# Side-chain replacements in a minibinder against a bacterial sulfurtransferase

The target was a bacterial rhodanese-related sulfurtransferase.

Target sequence: MVVVVISKGATIEDFMMAEMAYAPPFSAAIDSLNAAAFVADNICAGRMRSVSMQRFYAWMEDFSSEPDWVVLDVRHPKEAGPFVEKFGADKWIAIRYDKVRKQHKELPTDKTLIIFCGSGNRAYEIQVFLDHLGQHNSLVLGGGMKVIRWIGAAWLPQL

Starting binder sequence: SIVRRTAFEVYEILKKELEEEGYEIVDVMFEVFKAPDGNEVAEMVIIYKKKNDNHQHPIHVIVKSVDN

Computed backbone of the complex, before any changes:
Amino acid sequence: MVVVVISKGATIEDFMMAEMAYAPPFSAAIDSLNAAAFVADNICAGRMRSVSMQRFYAWMEDFSSEPDWVVLDVRHPKEAGPFVEKFGADKWIAIRYDKVRKQHKELPTDKTLIIFCGSGNRAYEIQVFLDHLGQHNSLVLGGGMKVIRWIGAAWLPQL
Amino acid sequence: SIVRRTAFEVYEILKKELEEEGYEIVDVMFEVFKAPDGNEVAEMVIIYKKKNDNHQHPIHVIVKSVDN
């Protein structure tokens, strides 16, 4: 059985649920899955930049593989808090999406910020905002926590 | 593999739809890896824009093989 999740970019107020492609014998199982396609994107000045799930998973297994990487988790504190506790504030910075505008000066400028959200959508918005400020030190983890839960990960905080 | 083939089929469909709507693809990133459960995952990110516009938009495609 093949499962396809598609995420599509759009303007600020657009969201899209993309169609999944699969073989006919598995259509009923795939029809029960929601594919989320986002981009909530106002303006992408310059080049969008992302990190693959493969590279992110490798880094989660060994932080020394990229010693200058740090996560910027823009999810709700209830979701981000366990990650900060498990991985430490030096690897996991939690600033809720709606607070980043006021608190961006607290972000390190000498690190690579891996922007982490629920679905990847708000992470691209944060990258655009930081780029507008001249802070080009970010990469987006596409698909975010939604994709990680679907793929599975051994390093997720318990509970 | 099935995840690679499926990803190429999705790419061709998306490319055709984007070009028909007046968009152009400006970058494509593609990787295949094994998830912790041993299943293959294909990850593709398509960056597109309209001509004469610097606004870029991502499409993130994940294809996972799931055993029954």

All structures and binding outcomes here were predicted by computation, and none was measured.

## 1. Position 60

With binder histidine 60 changed to asparagine, the predicted hold on the target was stronger. Asn60 stayed against target Gly142 but lost hydrogen bonds to the backbone of target Ser7 and Gly143. Binder Ile47 gained packing against target Met48, which may have outweighed those losses. This mutant became the parent, the basis for further replacements.

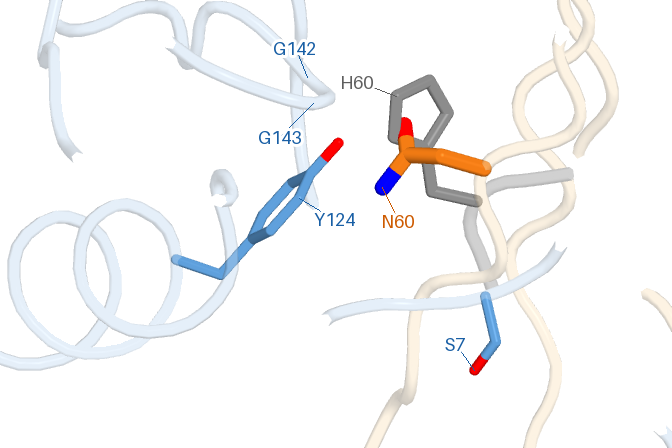
Histidine 60 to asparagine, with the old side chain gray, the new one orange, and target Ser7, Tyr124, Gly142 and Gly143 blue. Throughout, dashed lines are the polar contacts of just the one model drawn; some don't hold up in repeat predictions, and the text doesn't count them.

## 2. Positions 45, 48, 60 and 61

The sequence containing valine 45 to threonine, tyrosine 48 to phenylalanine, asparagine 60 to tyrosine and valine 61 to isoleucine was predicted to bind far more loosely. No reliable binding arrangement emerged. Tyrosine may have been too bulky beside target Gly142, although no replacement was isolated. The parent was kept.

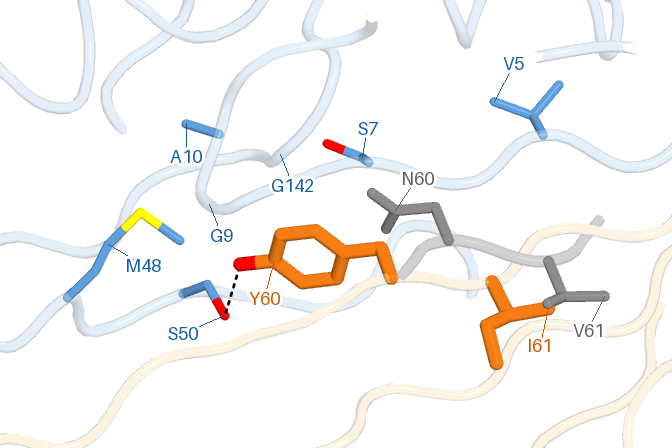
Asparagine 60 to tyrosine and valine 61 to isoleucine, with target Val5, Ser7 and Gly142.

## 3. Positions 53, 54 and 58

The modelled complex carrying aspartate 53 to glycine, asparagine 54 to proline and proline 58 to methionine was much less tight than the parent's. Binder Pro58 had rested against target Met48 and Tyr124, while the two loop residues had made little contact. The mutant could not be placed with confidence, leaving the cause unclear.

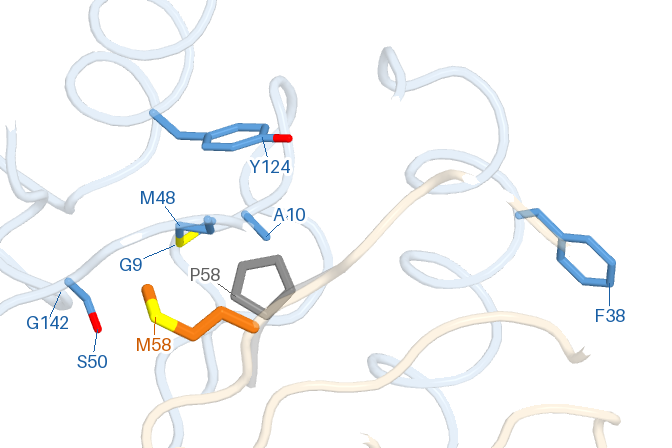
Proline 58 to methionine, with target Gly9, Met48 and Tyr124.

## 4. Positions 43, 45 and 62

The predicted effect of glutamate 43 to leucine, valine 45 to asparagine and isoleucine 62 to valine was a reduction in binding. Leu43 met target Met53 and Val147, but its hydrocarbon side chain could not keep glutamate's hydrogen bond to the Met53 backbone. Asn45 reached target Gly142, and Val62 preserved isoleucine's contacts. The binder shifted, losing Ile47's packing and Gln56's hydrogen bond with target Met48, perhaps offsetting its gains.

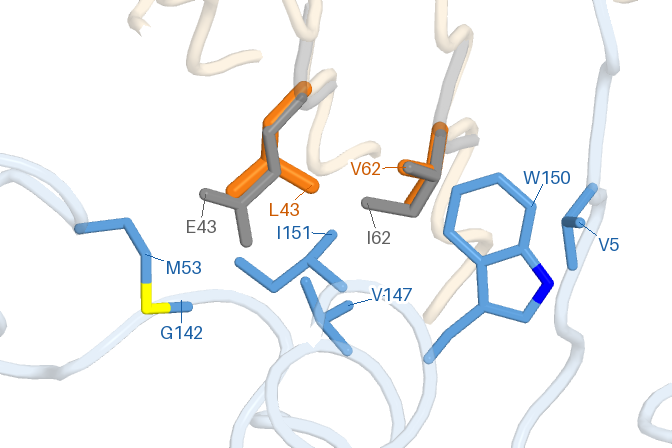
Isoleucine 62 to valine and glutamate 43 to leucine near target Met53, Val147 and Trp150, with the parent overlaid on the new pose.

## 5. Positions 32, 54 and 63

In the mutant with valine 32 to histidine, asparagine 54 to phenylalanine and valine 63 to tryptophan, the computed hold was far weaker. The original residues had only grazed target Gln54, Cys44, Val4 and Trp150. Larger rings may have crowded these margins, but there was no dependable model of the complex to confirm it.

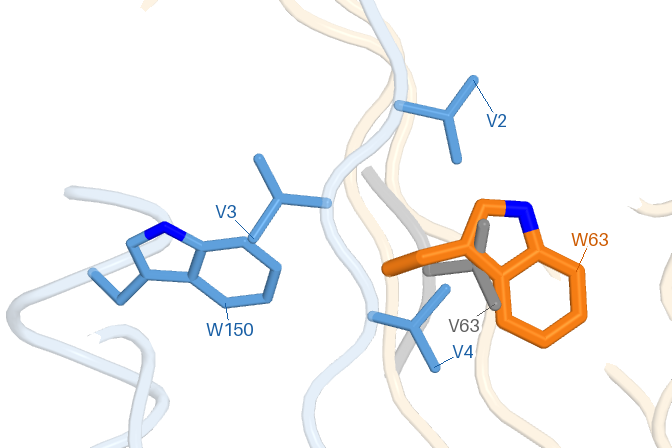
Valine 63 to tryptophan, overlaid on the parent's pose, with target Val2, Val4 and Trp150.

## 6. Position 54

The sequence containing only asparagine 54 to proline was predicted to bind much more loosely, with no convincing placement. Asn54's faint contact with target Cys44 did not explain so large a loss. Proline restricts the backbone and may have disturbed this particular parent's loop. It could also have sufficed for the loss in mutant 3.

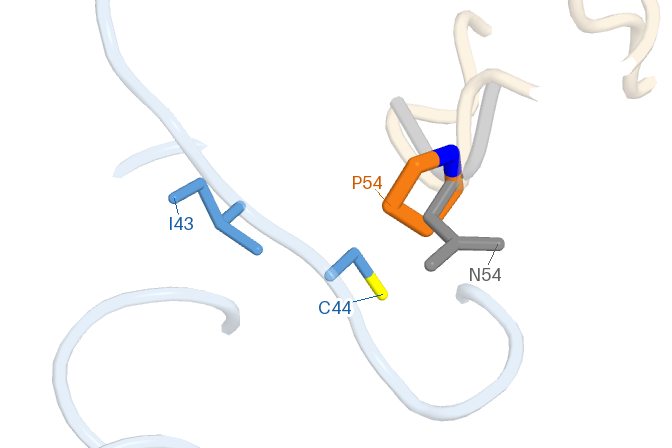
Asparagine 54 to proline, overlaid on the parent's pose, with target Ile43 and Cys44.

## 7. Positions 45, 62 and 65

The modelled complex carrying valine 45 to asparagine, isoleucine 62 to valine and serine 65 to glutamate was tighter than the parent's. Val62 kept its backbone bond to target Val5 and added target Ile151 to its hydrophobic partners, Val147 and Trp150. Asn45 and Glu65 made only glancing contacts. As the binder shifted, its Ile59, Asn60 and Val66 gained packing against target Lys8, Gly143 and Val3, respectively, while its Phe33 and Glu43 lost some.

Two of these replacements had appeared in mutant 4, so the accompanying change evidently mattered. All three were carried forward.

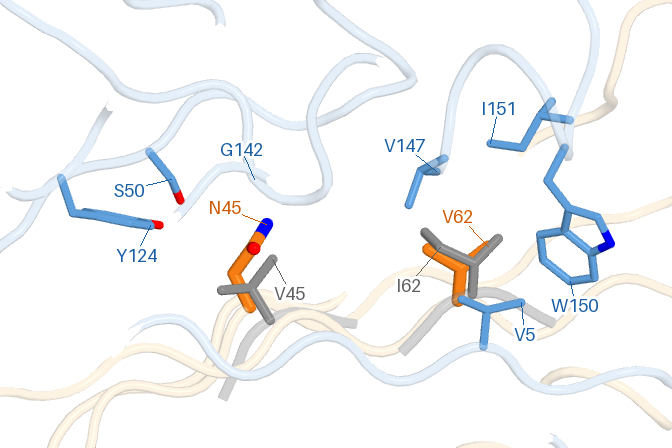
Isoleucine 62 to valine and valine 45 to asparagine, with target Tyr124, Val147, Trp150 and Ile151.

## 8. Position 29

The effect of methionine 29 to glutamine was a drop in predicted binding. Packing against target Ser52 gave way to a hydrogen bond with target Ser50. The binder moved, its Phe33 regaining target Ile151 and its Ile59 leaving target Lys8. The new bond apparently did not repay the lost packing, and the parent stood.

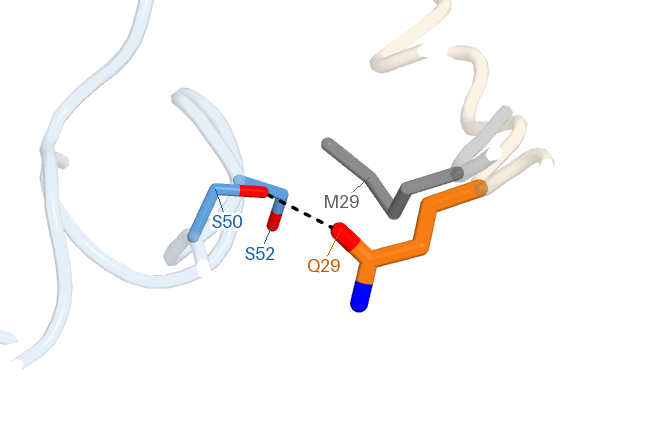
Methionine 29 to glutamine, with target Ser50 and Ser52.

## 9. Positions 6, 62 and 63

With threonine 6 to serine, valine 62 to glutamate and valine 63 to alanine, the binder's expected hold was far weaker, and its placement uncertain. Glutamate would have brought a charge against nonpolar target Val147, Trp150 and Ile151. The smaller Ser6 and Ala63 offered less surface to target Val2 and Val4. Any of these could have contributed.

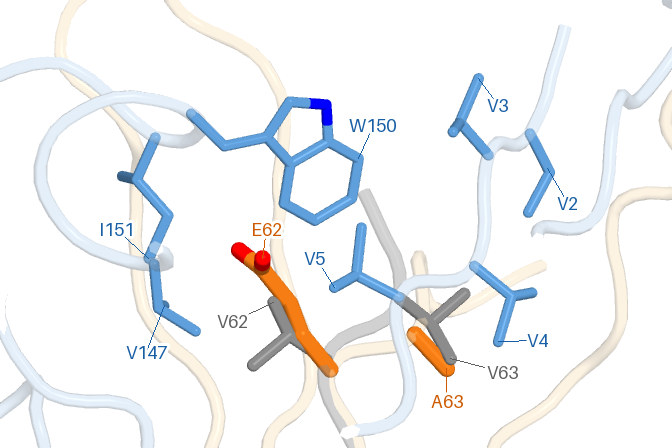
Valine 62 to glutamate and valine 63 to alanine, overlaid on the parent's pose, with target Val4, Val147 and Trp150.

## 10. Positions 21, 31, 64 and 65

The sequence containing glutamate 21 to valine, glutamate 31 to glutamine, lysine 64 to glutamate and glutamate 65 to aspartate was computed to bind far more loosely. It yielded no trustworthy arrangement. Binder Glu31 had lain against target Ser52, and Lys64 against target Trp150. Lysine's long, positively charged side chain generally suits an aromatic face better than glutamate does, one possible cause among several.

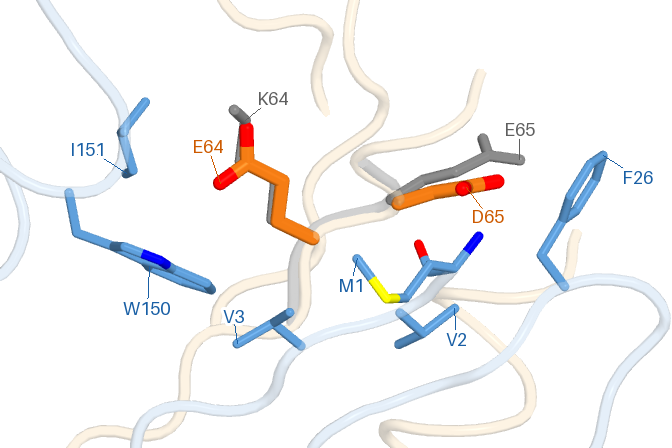
Lysine 64 to glutamate and glutamate 65 to aspartate, overlaid on the parent's pose, with target Met1, Val3 and Trp150.

## 11. Positions 43, 57 and 58

The complex carrying glutamate 43 to leucine, histidine 57 to proline and proline 58 to methionine was predicted to be tighter than the parent's. Leu43 traded a hydrogen bond to the target Met53 backbone for packing against target Val147, and binder Glu31 took over the bonding role. Met58 kept target Met48 and reached target Gly120 and Asn121, bonding to the latter through its backbone. Pro57 only brushed the target.

In the shifted complex, binder Asp27 replaced Gln56 in bonding to target Met48. Leu43 and Met58 had both appeared in poorer mutants, suggesting that their companions mattered. This mutant became the parent.

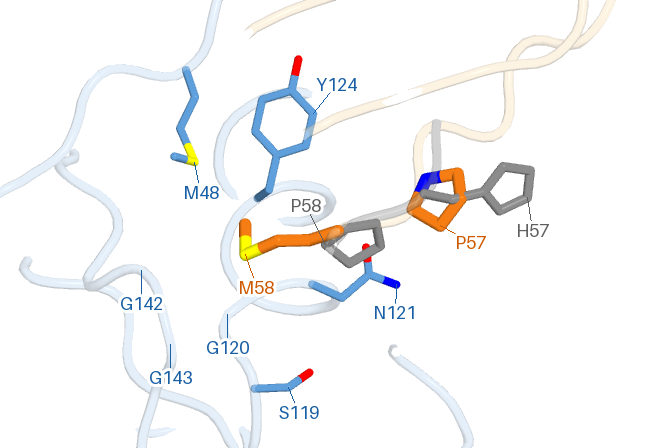
Proline 58 to methionine and histidine 57 to proline near target Met48, Gly120 and Asn121, with the previous parent overlaid on the new pose.

## 12. Positions 9, 26, 31 and 63

The computed effect of glutamate 9 to aspartate, valine 26 to phenylalanine, glutamate 31 to threonine and valine 63 to threonine was a large reduction in binding. Thr31 was probably too short to copy glutamate's bonds to the backbone of target Met53 and Gln54, and Thr63 would have set a hydroxyl beside target Val2 and Val4. Without a reliable complex, both explanations remained tentative.

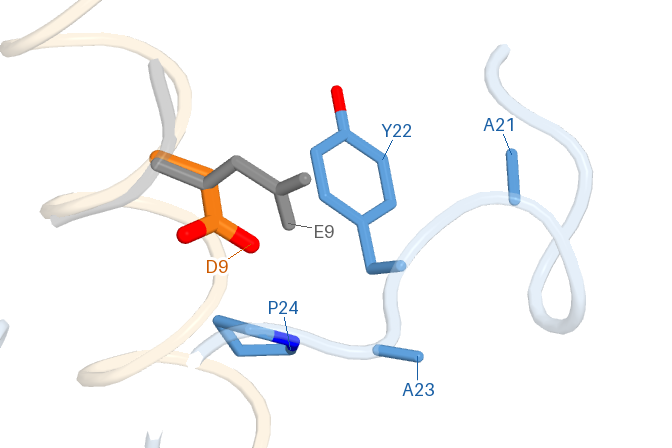
Glutamate 9 to aspartate, overlaid on the parent's pose, with target Ala21, Tyr22, Ala23 and Pro24.

## 13. Positions 29, 31 and 32

In the mutant with methionine 29 to glutamine, glutamate 31 to lysine and valine 32 to asparagine, the predicted hold was weaker. Lys31 formed a salt bridge with target Glu61 but lost glutamate's bonds to the target backbone. The binder shifted, bringing Gln29 against target Gln54 and Arg55 and moving Phe33 from target Met53 and Gln54 to Tyr57. Asn32 made no lasting contact. The new contacts seemingly could not match the old ones.

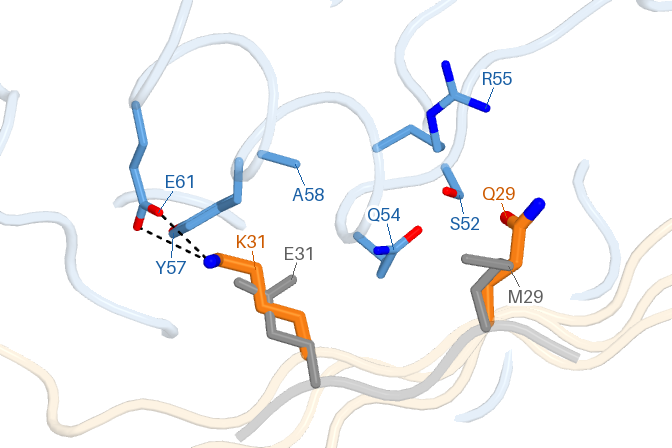
Glutamate 31 to lysine and methionine 29 to glutamine near target Gln54, Arg55 and Glu61, with the parent overlaid on the new pose.

## 14. Position 54

The sequence containing asparagine 54 to proline was predicted to bind about as tightly as the parent. Neither residue steadily touched the target, and small gains at binder Asn45 and Asn60 brought no clear benefit. Replacements adopted since mutant 6, perhaps nearby Pro57 and Met58, appeared to have made proline tolerable. The parent was retained.

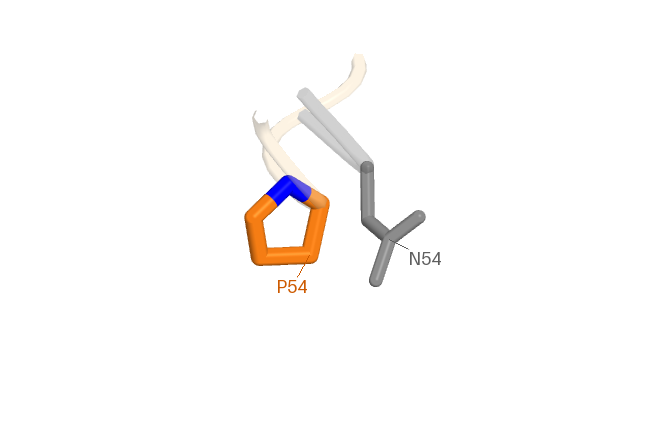
Asparagine 54 to proline, with no target residue close enough to draw.

## 15. Positions 11, 29, 53 and 54

The modelled complex carrying tyrosine 11 to phenylalanine, methionine 29 to glutamine, aspartate 53 to glycine and asparagine 54 to proline was tighter than the parent's. Phe11, lacking tyrosine's hydroxyl, gained a nonpolar contact with target Val39. Gln29 hydrogen-bonded to target Ser50 and the target Met48 backbone, while Gly53 and Pro54 stayed off the interface.

Unlike in mutant 8, the outgoing methionine had little packing to lose, which may have favored glutamine, though no single replacement could be credited. All four were kept.

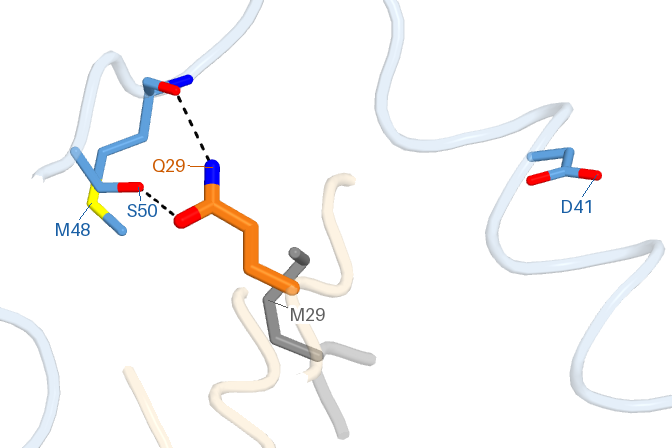
Methionine 29 to glutamine, with target Asp41, Met48 and Ser50.

## 16. Positions 2, 26 and 43

The effect of isoleucine 2 to valine, valine 26 to phenylalanine and leucine 43 to glycine was a steep fall in predicted binding. Binder Val2 still met target Val2, and Phe26 settled against target Gly46 and Arg47. Glycine, however, removed leucine's packing against target Met53 and Val147, a plausible cause, and binder Asn45 and Asn60 also lost contacts. The parent was kept.

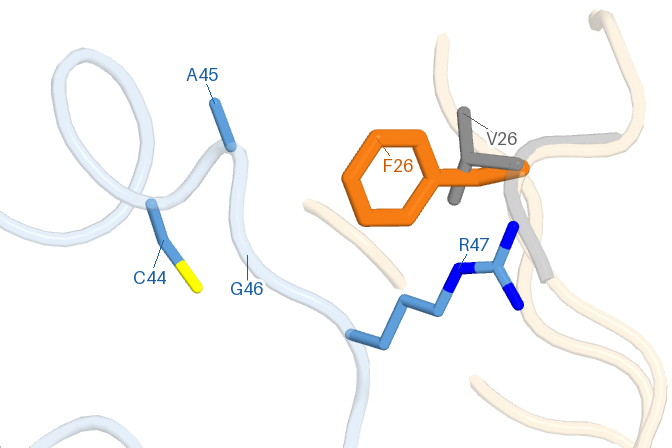
Valine 26 to phenylalanine near target Gly46 and Arg47, with the parent overlaid on the new pose.

## What the predictions favored

Mutant 15 was the best overall, with predicted binding far stronger than that of the starting design.

Final binder sequence: SIVRRTAFEVFEILKKELEEEGYEIVDVQFEVFKAPDGNEVALMNIIYKKKNGPHQPMINVVVKEVDN

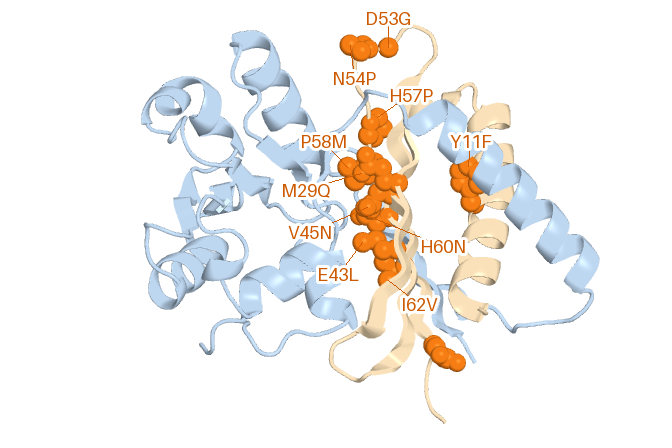
The final complex, with the target pale blue, the binder pale orange and side chains that differ from the start as orange spheres.

The predictions favored a binder strand, running from about position 58 to 66, whose backbone paired with the target's first nine residues. Along it they favored methionine at 58 against target Met48, compact asparagine at 60, nonpolar valines at 62 and 63, and lysine at 64 against target Trp150.

Beside that strand, binder Leu43 and Phe33 covered hydrophobic target Met53, Val147 and Ile151, and Phe11 met target Val39. Polar binder Asp27, Gln29 and Glu31 supplied hydrogen bonds along the target from Met48 to Gln54. Most of these preferences emerged in combinations, and Gln29 and Pro54 fared differently in different settings.

Also judged from combined replacements, the predictions disfavored charge at binder position 62, large rings at 60 or 63, small or polar residues at 63, glutamate at 64, glycine at 43, and giving up Glu31.